Replacements in a nanobody against an ArsC/Spx/MgsR family protein from Streptococcus

The target is an ArsC/Spx/MgsR family protein from Streptococcus; the stretch used here may be one domain of it.
Target sequence: MSKEDTQVIDALYSEKNDLTIYHNQSCSKSLAVLELLREAGYEPRVINYLTETPSPAELASLGLNAKDLLRRTDQLYTDLELSDDLSDQEIFTLLAEHPSLIERPIVVYKGQALICRPPERVWELVQKK
Starting binder, a nanobody, with residues counted straight along the chain: EVQLVESGGGVVQPGGSLRLSCAASGSTFINLAMAWYRQAPGKQRELVALIFFLGRTKSADSVKGRFTISRVNAKDTVYLQMNSLRPEDTALYYCYMLVYQGNGKHSYWGQGTLVTVSS

Predicted complex (target, then binder):
């Protein structure tokens, strides 16, 4: 990997914004994480990813394993009859087209992202005040 | 295969302006970032300006206030507006693009466009 690649990749992941949660109001675990953060005194930026759907670039920029982002238990996944061997690029594109397939909640803090299942995993990323 | 094509270089007097452009074409990819690098004779290649597909920008201190990087929404095209040009801005300017493609990140470079600022 070139020095220029490293320079750009490091800049891609550097933290500029404070705490963000990709949230689903209908998901008990997503609600639980949001409540944990607020009870601890944080005010995260809340993104409803079903209506403010992240682009493939946004998903690819999280640094999460693409296969972990894909909800295989969802009925839509079954109905689409998808290939077992989707590339990461194909997964990110799929999730942007079908946001219900995005695993949640995703918490982003200081340039790092984590899928918080179970909800208490949020404390691996954010300090409990 | 992904290709980057730069244009807009040339010869200009000190204080003048130029606008560089770079367009990507080829295979499908997820664009993560585009940038301009430059290399003057006898010097190492250096970052001039960087724009992330998500909108954030960075510039080298030496060009802040004079150069502006921008992109066209929904296209893989980046521009560098260069104002108040100085002789020390003389260099070969390269377009750079970082993408996600297949199962990993890949980078691509243009062939460069020459900018000469001469008194």
């Amino acid at each position: 990997m070139s020095k220029e690649d490293t320079q750009v990749i490091d800049a891609l992941y550097s933290e500029k914004n404070d705490l963000t949660i990709y949230h689903n109001q209908s998901c008990s675990k997503s609600l639980a994480v949001l409540e944990l953060l607020r009870e601890a005194g944080y005010e995260p930026r809340v993104i409803n990813y079903l209506t403010e759907t992240p682009s493939p670039a946004e998903l690819a920029s999280l640094g999460l394993n693409a296969k972990d982002l894909l909800r295989r238990t969802d009925q839509l996944y079954t109905d689409l009859e998808l290939s077992d061997d989707l590339s990461d690029q194909e997964i990110f594109t799929l999730l942007a087209e079908h946001p219900s397939l995005i695993e949640r909640p995703i918490v982003v803090y200081k340039g790092q992202a984590l899928i918080c299942r179970p909800p208490e995993r949020v404390w691996e990323l954010v300090q409990k005040k | 295969e992904v290709q980057l094509v730069e244009s807009g270089g040339g010869v200009v007097q000190p204080g003048g302006s130029l606008r560089l452009s770079c367009a990507a074409s080829g295979s499908t990819f997820i664009n993560l970032a585009m940038a301009w690098y430059r290399q003057a004779p006898g010097k190492q290649r250096e970052l001039v300006a960087l724009i992330f597909f998500l909108g954030r920008t960075k510039s080298a201190d030496s060009v802040k206030g004079r150069f502006t990087i921008s992109r066209v929404n929904a296209k893989d095209t980046v521009y560098l507006q260069m104002n108040s040009l100085r002789p020390e801005d003389t260099a070969l300017y390269y377009c750079y693009m970082l993408v996600y493609q297949g199962n990993g990140k890949h980078s691509y470079w243009g062939q460069g466009t020459l900018v000469t600022v001469s008194s």
Every verdict on binding below rests on a model's estimate of the interface, and the structures are computed too; nothing here was measured.

Step 1. Phe53 lies in the binder's CDR2 and packs against Ala57, on a helix of the target. Is Phe53Trp harmful or helpful to the complex with the target?
Result: Neither; it is predicted to be roughly neutral, and the starting design stays the best so far. Trp53 still packs on Ala57, and the binder's Arg56 picks up a hydrogen bond to the backbone of the target's Leu12. Probably one large aromatic ring simply does the job of another here.

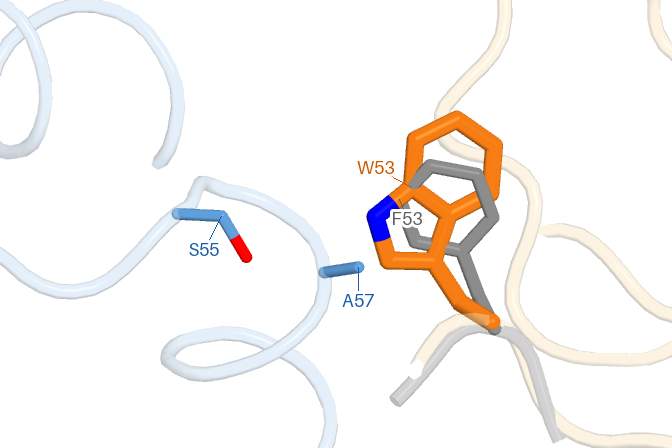
Close-up of Phe53Trp, with the old side chain in gray, the new one in orange and the target's Ser55 and Ala57 in blue. Throughout, dashed lines are the polar contacts of just the one model drawn; the description keeps to bonds found in a majority of the models.

Step 2. Two CDR1 residues change together. Phe29 only grazes the target's Gln89, while Leu32 packs on its Ala57. Is binding to the target enhanced by the Phe29Ser + Leu32Gln variant?
Result: No, it is predicted to be greatly diminished, and the replacements are dropped. The model does not place either new side chain reliably, so no new contacts can be read. Both replacements trade a nonpolar side chain for a polar one, which may suit this surface poorly, but the pair alone cannot show which does the damage.

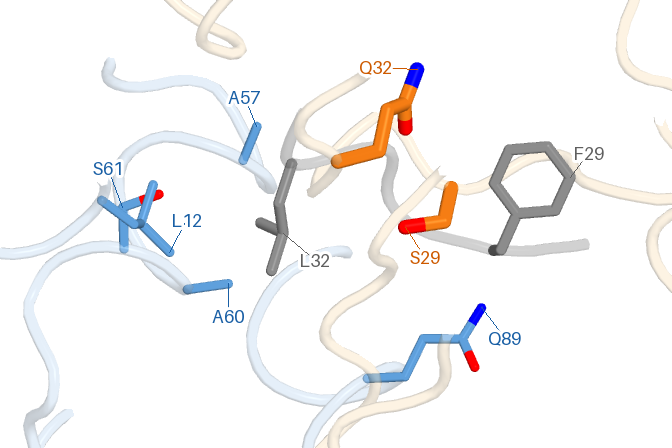
Close-up of Leu32Gln and Phe29Ser, the variant laid onto the earlier design's pose, with the target's Leu12, Ala57, Ala60, Ser61 and Gln89.

Step 3. Back to Phe53, the CDR2 ring resting on the target's Ala57. Could you give me your best estimate of whether Phe53Tyr strengthens, weakens or preserves binding to the target?
Result: It preserves binding, by this computed estimate, and the best design so far is unchanged. Tyr53 keeps the packing on Ala57, and the binder's Lys58 now packs on the target's Ala11. The likely reason is that the aromatic ring is retained, while the added hydroxyl finds no hydrogen bond in the model.

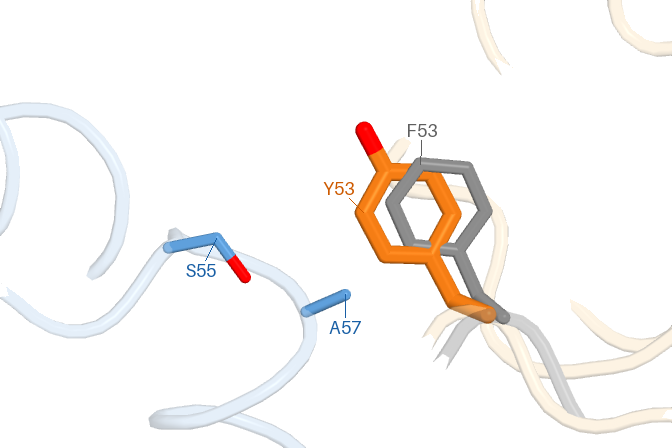
Close-up of Phe53Tyr, with the target's Ser55 and Ala57.

Step 4. Leu32, in CDR1, changes alone this time; it packs on the target's Ala57. How would Leu32Thr change the binder's engagement with the target?
Result: It is predicted to weaken engagement severely, so Leu32 stays. The position of Thr32 is too uncertain in the model to assign it contacts. Threonine is smaller than leucine and carries a hydroxyl, so a plausible reason is lost nonpolar packing against the alanine.

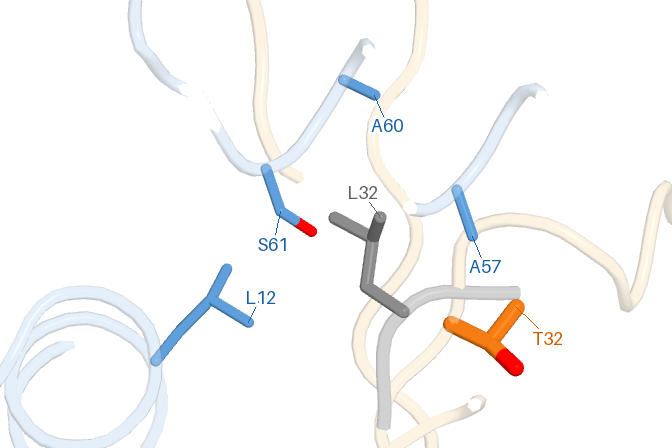
Close-up of Leu32Thr, the variant laid onto the earlier design's pose, with the target's Leu12, Ala57, Ala60 and Ser61.

Step 5. Leu98 is in CDR3 and packs on Val8 and Ile9, two nonpolar residues on a helix of the target. Would swapping the best design so far for the Leu98Ser variant improve our hit against the target?
Result: No, the prediction is a large setback, and Leu98 is kept. No trustworthy contacts can be assigned to Ser98. Serine is short and polar, so it probably cannot replace the greasy surface that leucine offers to the valine and isoleucine.

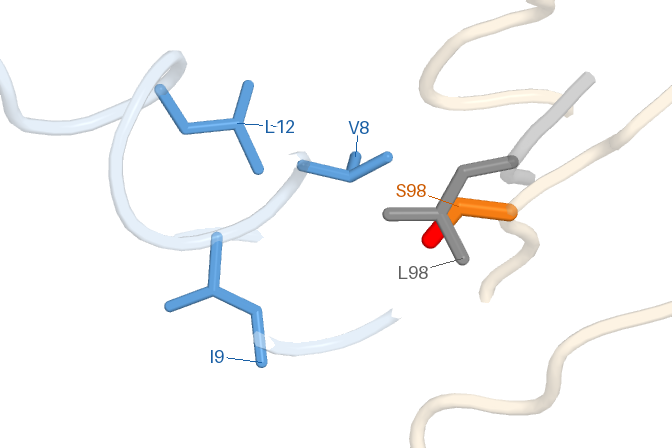
Close-up of Leu98Ser, with the target's Val8, Ile9 and Leu12.

Step 6. Ala33, in CDR1, makes only light contact with the target's Val8. Is Ala33Ser a neutral change as far as binding goes?
Result: No, it is predicted to be strongly detrimental, and the best design so far stands. The model is unsure where Ser33 goes. The old contact is too slight to explain so large a drop; one possibility is that a hydroxyl is unwelcome in such nonpolar surroundings.

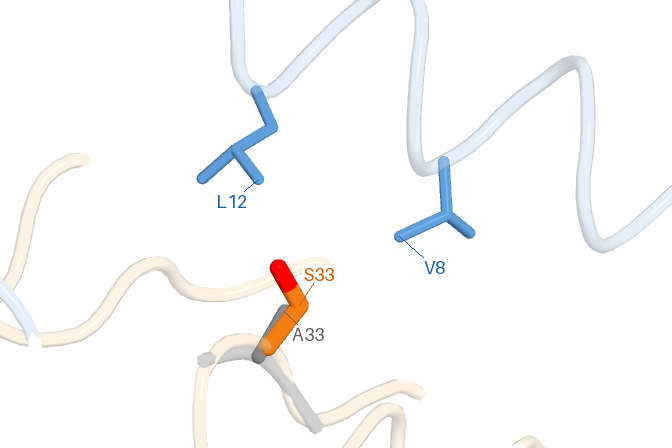
Close-up of Ala33Ser, the variant laid onto the earlier design's pose, with the target's Val8 and Leu12.

Step 7. Leu32 comes up once more, still packed on the target's Ala57 from CDR1. Is Leu32Ser harmful or helpful to the complex with the target?
Result: Harmful, and by a wide margin in the prediction, so it is not carried forward. Ser32 has no dependable placement. As with threonine, the side chain becomes smaller and more polar, and the likely cost is again nonpolar packing.

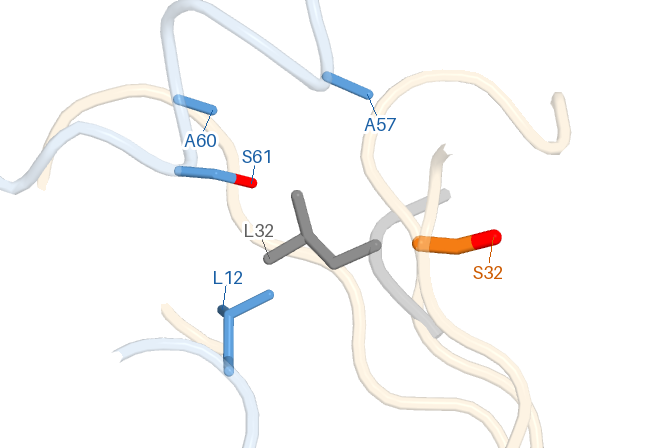
Close-up of Leu32Ser, the variant laid onto the earlier design's pose, with the target's Leu12, Ala57, Ala60 and Ser61.

Step 8. Two loops change at once. In CDR1, Ile30 packs on the target's Pro56, Ala57, Gln89 and Phe92. In CDR3, Tyr96 hydrogen-bonds to the target's Asp5 and packs on Val8. Is binding to the target enhanced by the Ile30Leu + Tyr96Ile variant?
Result: No, it is predicted to be far weaker, and both replacements are set aside. Neither new residue has a pose worth interpreting. Isoleucine cannot make the hydrogen bond that tyrosine gives Asp5, which may matter, but this pair does not separate that loss from the effect of Ile30Leu.

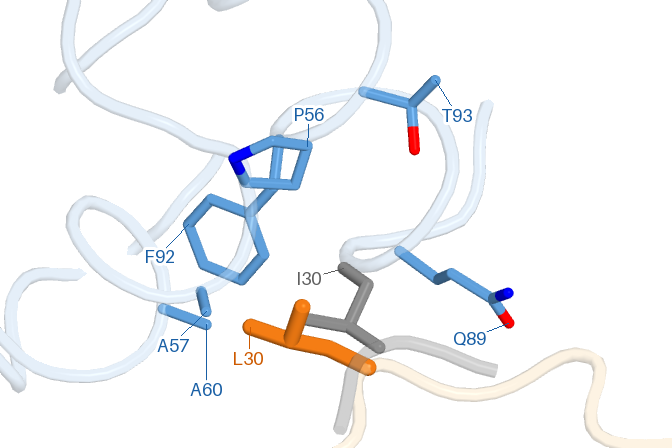
Close-up of Ile30Leu, the variant laid onto the earlier design's pose, with the target's Pro56, Ala57, Ala60, Gln89, Phe92 and Thr93.

Step 9. Phe52, in CDR2, packs on the target's Ala11 and Leu12. Could you give me your best estimate of whether Phe52Ile strengthens, weakens or preserves binding to the target?
Result: It strengthens binding, by this computed estimate, and the variant becomes the best design so far. Ile52 packs on Leu12 and Tyr13. Isoleucine remains nonpolar, which suits that patch, but the contacts do not explain the gain: elsewhere the binder's Leu50 no longer packs on Val8, Leu98 no longer packs on Ile9, and Lys105 loses a hydrogen bond to Tyr13.

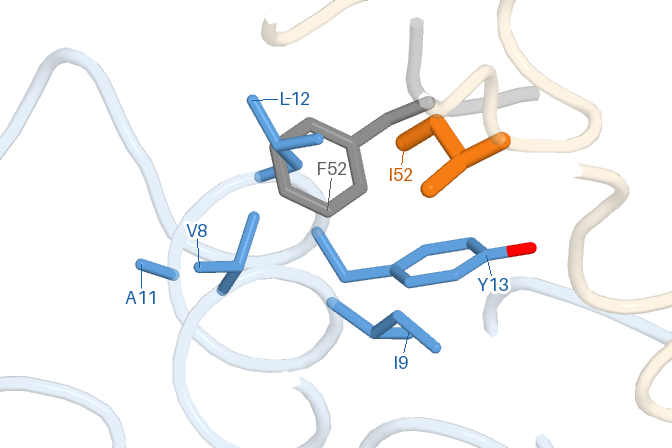
Close-up of Phe52Ile, with the target's Val8, Ile9, Ala11, Leu12 and Tyr13.

Step 10. In this new best design, Ala33 of CDR1 packs on the target's Ile9. How would Ala33Leu change the binder's engagement with the target?
Result: It is predicted to weaken engagement severely, and Ala33 stays. Leu33 packs on Val8 instead of Ile9. Leucine is nonpolar but much bulkier than alanine, so a shortage of room is a reasonable guess; serine's failure here suggests that polarity is a problem too.

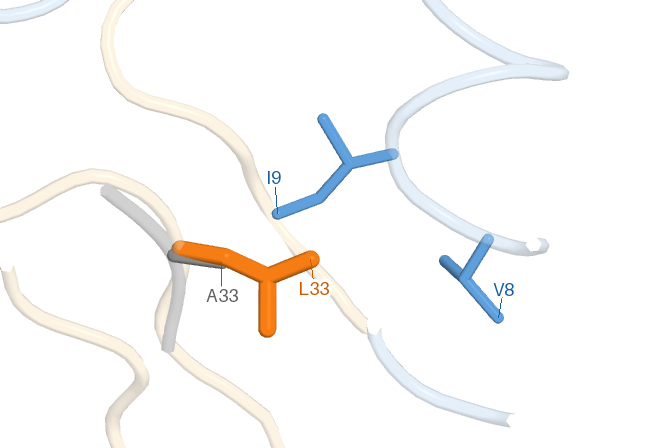
Close-up of Ala33Leu, with the target's Val8 and Ile9.

Step 11. Ile30 of CDR1, packed on the target's Pro56, Ala57, Gln89 and Phe92, changes along with Gly102 of CDR3, whose backbone hydrogen-bonds to the target's Asp88 and Gln89. Would swapping the best design so far for the Ile30Leu + Gly102Leu variant improve our hit against the target?
Result: No, it is a large setback in the prediction, and neither replacement is kept. Both new residues are placed too loosely to read. Glycine has no side chain, so adding one may disturb the close backbone contact, though Ile30Leu could share the blame.

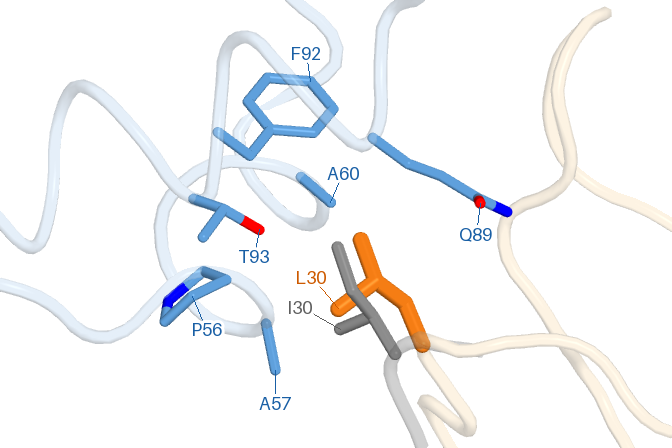
Close-up of Ile30Leu, with the target's Pro56, Ala57, Ala60, Gln89, Phe92 and Thr93.

Step 12. Thr28, in CDR1, uses its backbone to hydrogen-bond to the target's Gln89. Is Thr28Ser a neutral change as far as binding goes?
Result: No, it is predicted to be beneficial, and it joins Phe52Ile in the best design so far. Ser28 keeps the backbone hydrogen bond and adds one from its side chain to the same glutamine. That extra polar contact is the likeliest source of the gain.

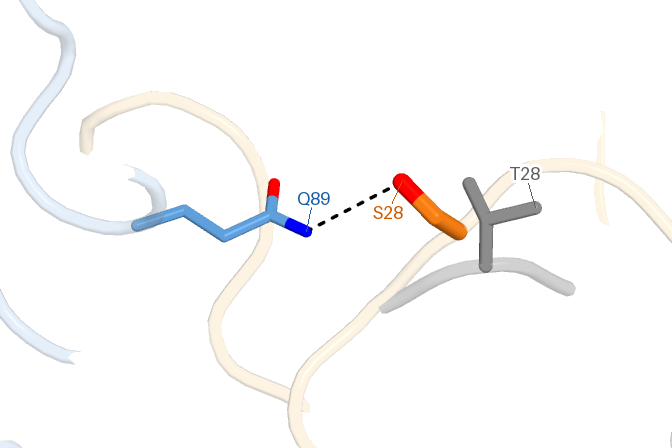
Close-up of Thr28Ser, with the target's Gln89.

Step 13. Asn31, in CDR1, lightly touches the target's Tyr13 and Ala57. Lys105, in CDR3, has only a glancing contact with the target's Asp10. Is Asn31Pro + Lys105Phe harmful or helpful to the complex with the target?
Result: Helpful, according to the prediction, and both replacements are carried forward. Phe105 packs on Ile9, Leu12 and Tyr13, while Pro31 merely brushes Ala57. The binder also shifts on the target: its Tyr37 and Arg45 now engage Glu4, and Tyr37 hydrogen-bonds to Gln7, while Ser28 loses its side-chain bond to Gln89, Leu32 a backbone bond to Tyr13, and Ala33 its packing on Ile9. An aromatic ring among nonpolar neighbors is a plausible benefit, but the two replacements were never separated.

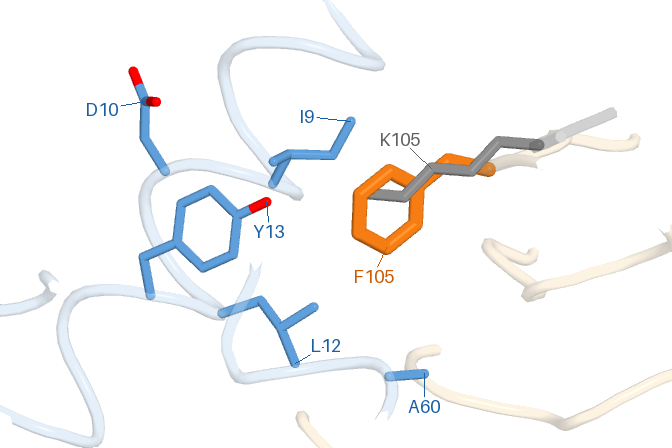
Close-up of Lys105Phe, with the target's Ile9, Asp10, Leu12, Tyr13 and Ala60.

Step 14. After that shift, Ser28 of CDR1 holds the target's Gln89 through its backbone alone. Is binding to the target enhanced by the Ser28Tyr variant?
Result: No, it is essentially unaltered in the prediction, and Ser28 remains. Tyr28 makes the same backbone hydrogen bond. Since that bond does not depend on the side chain, a much larger residue probably changes little.

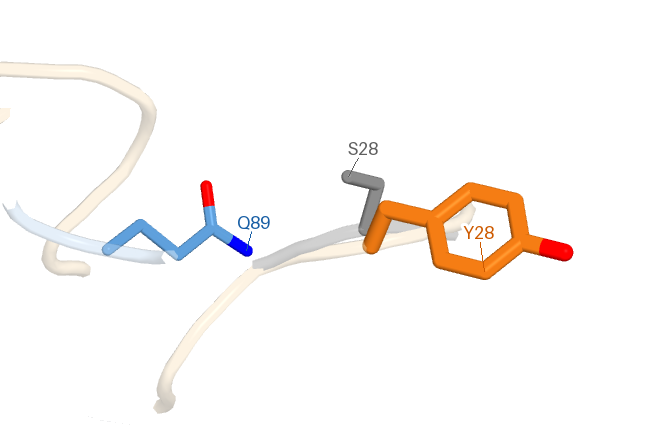
Close-up of Ser28Tyr, with the target's Gln89.

Step 15. Tyr96 of CDR3 now changes alone; it hydrogen-bonds to the target's Asp5 and packs on Val8. Could you give me your best estimate of whether Tyr96Leu strengthens, weakens or preserves binding to the target?
Result: It weakens binding severely, by this computed estimate, and Tyr96 is retained. Leu96 has only faint contact with Glu4, Asp5 and Val8. Leucine cannot hydrogen-bond to the aspartate through its side chain, which is the likely core of the loss. Nearby, the binder's Leu47 and Leu54 also lose packing, on Gln7 and Ala57, and Leu50 moves from Val8 to Ala11.

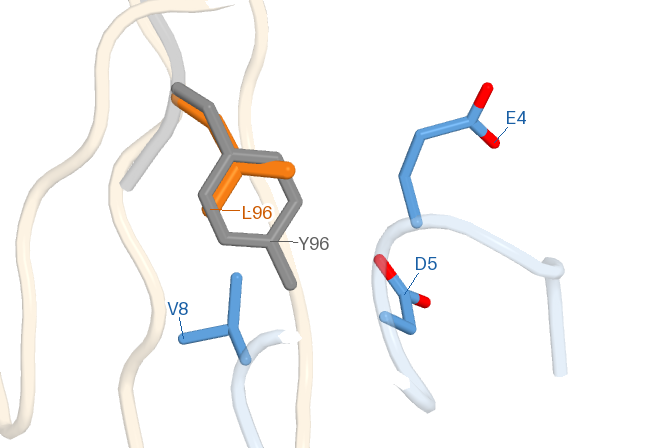
Close-up of Tyr96Leu, the old binder laid onto the new pose, with the target's Glu4, Asp5 and Val8.

The best design overall is therefore the one reached at step 13, which carries Thr28Ser, Asn31Pro, Phe52Ile and Lys105Phe. It is predicted to bind far better than the starting design.
Best design: EVQLVESGGGVVQPGGSLRLSCAASGSSFIPLAMAWYRQAPGKQRELVALIIFLGRTKSADSVKGRFTISRVNAKDTVYLQMNSLRPEDTALYYCYMLVYQGNGFHSYWGQGTLVTVSS

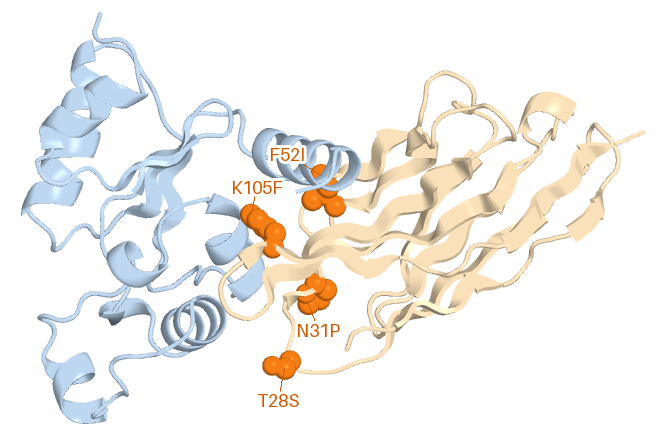
The whole final complex, with the target in pale blue, the binder in pale orange and the side chains that differ from the start as orange spheres.

What does this target want from a binder? The predictions favor nonpolar side chains against its helical patch. Leu32 should stay: serine and threonine each fail alone, and glutamine fails alongside Phe29Ser. Leu98 should not become serine. Position 33 favors small, nonpolar alanine over both serine and leucine. Position 52 favors isoleucine over phenylalanine, whereas position 53 accepts phenylalanine, tyrosine or tryptophan about equally.

Polar groups pay where the target offers a partner. Tyr96 facing Asp5 is the clearest case: leucine fails alone, and isoleucine fails in a pair. At position 28, serine is favored over threonine, and tyrosine does no better than serine. Arg45 with Glu4, and Arg56 with Glu15, pair opposite charges in the final model and look worth keeping, though neither was varied.

Some lessons stay open. Ile30 and Gly102 are safest left alone, but their replacements were tried only in combinations. Phe105 gains nonpolar contacts, yet its benefit cannot be separated from that of Pro31. Above all, avoid putting small polar residues at 32, 33 or 98, bulk at 33, or a purely nonpolar side chain at 96.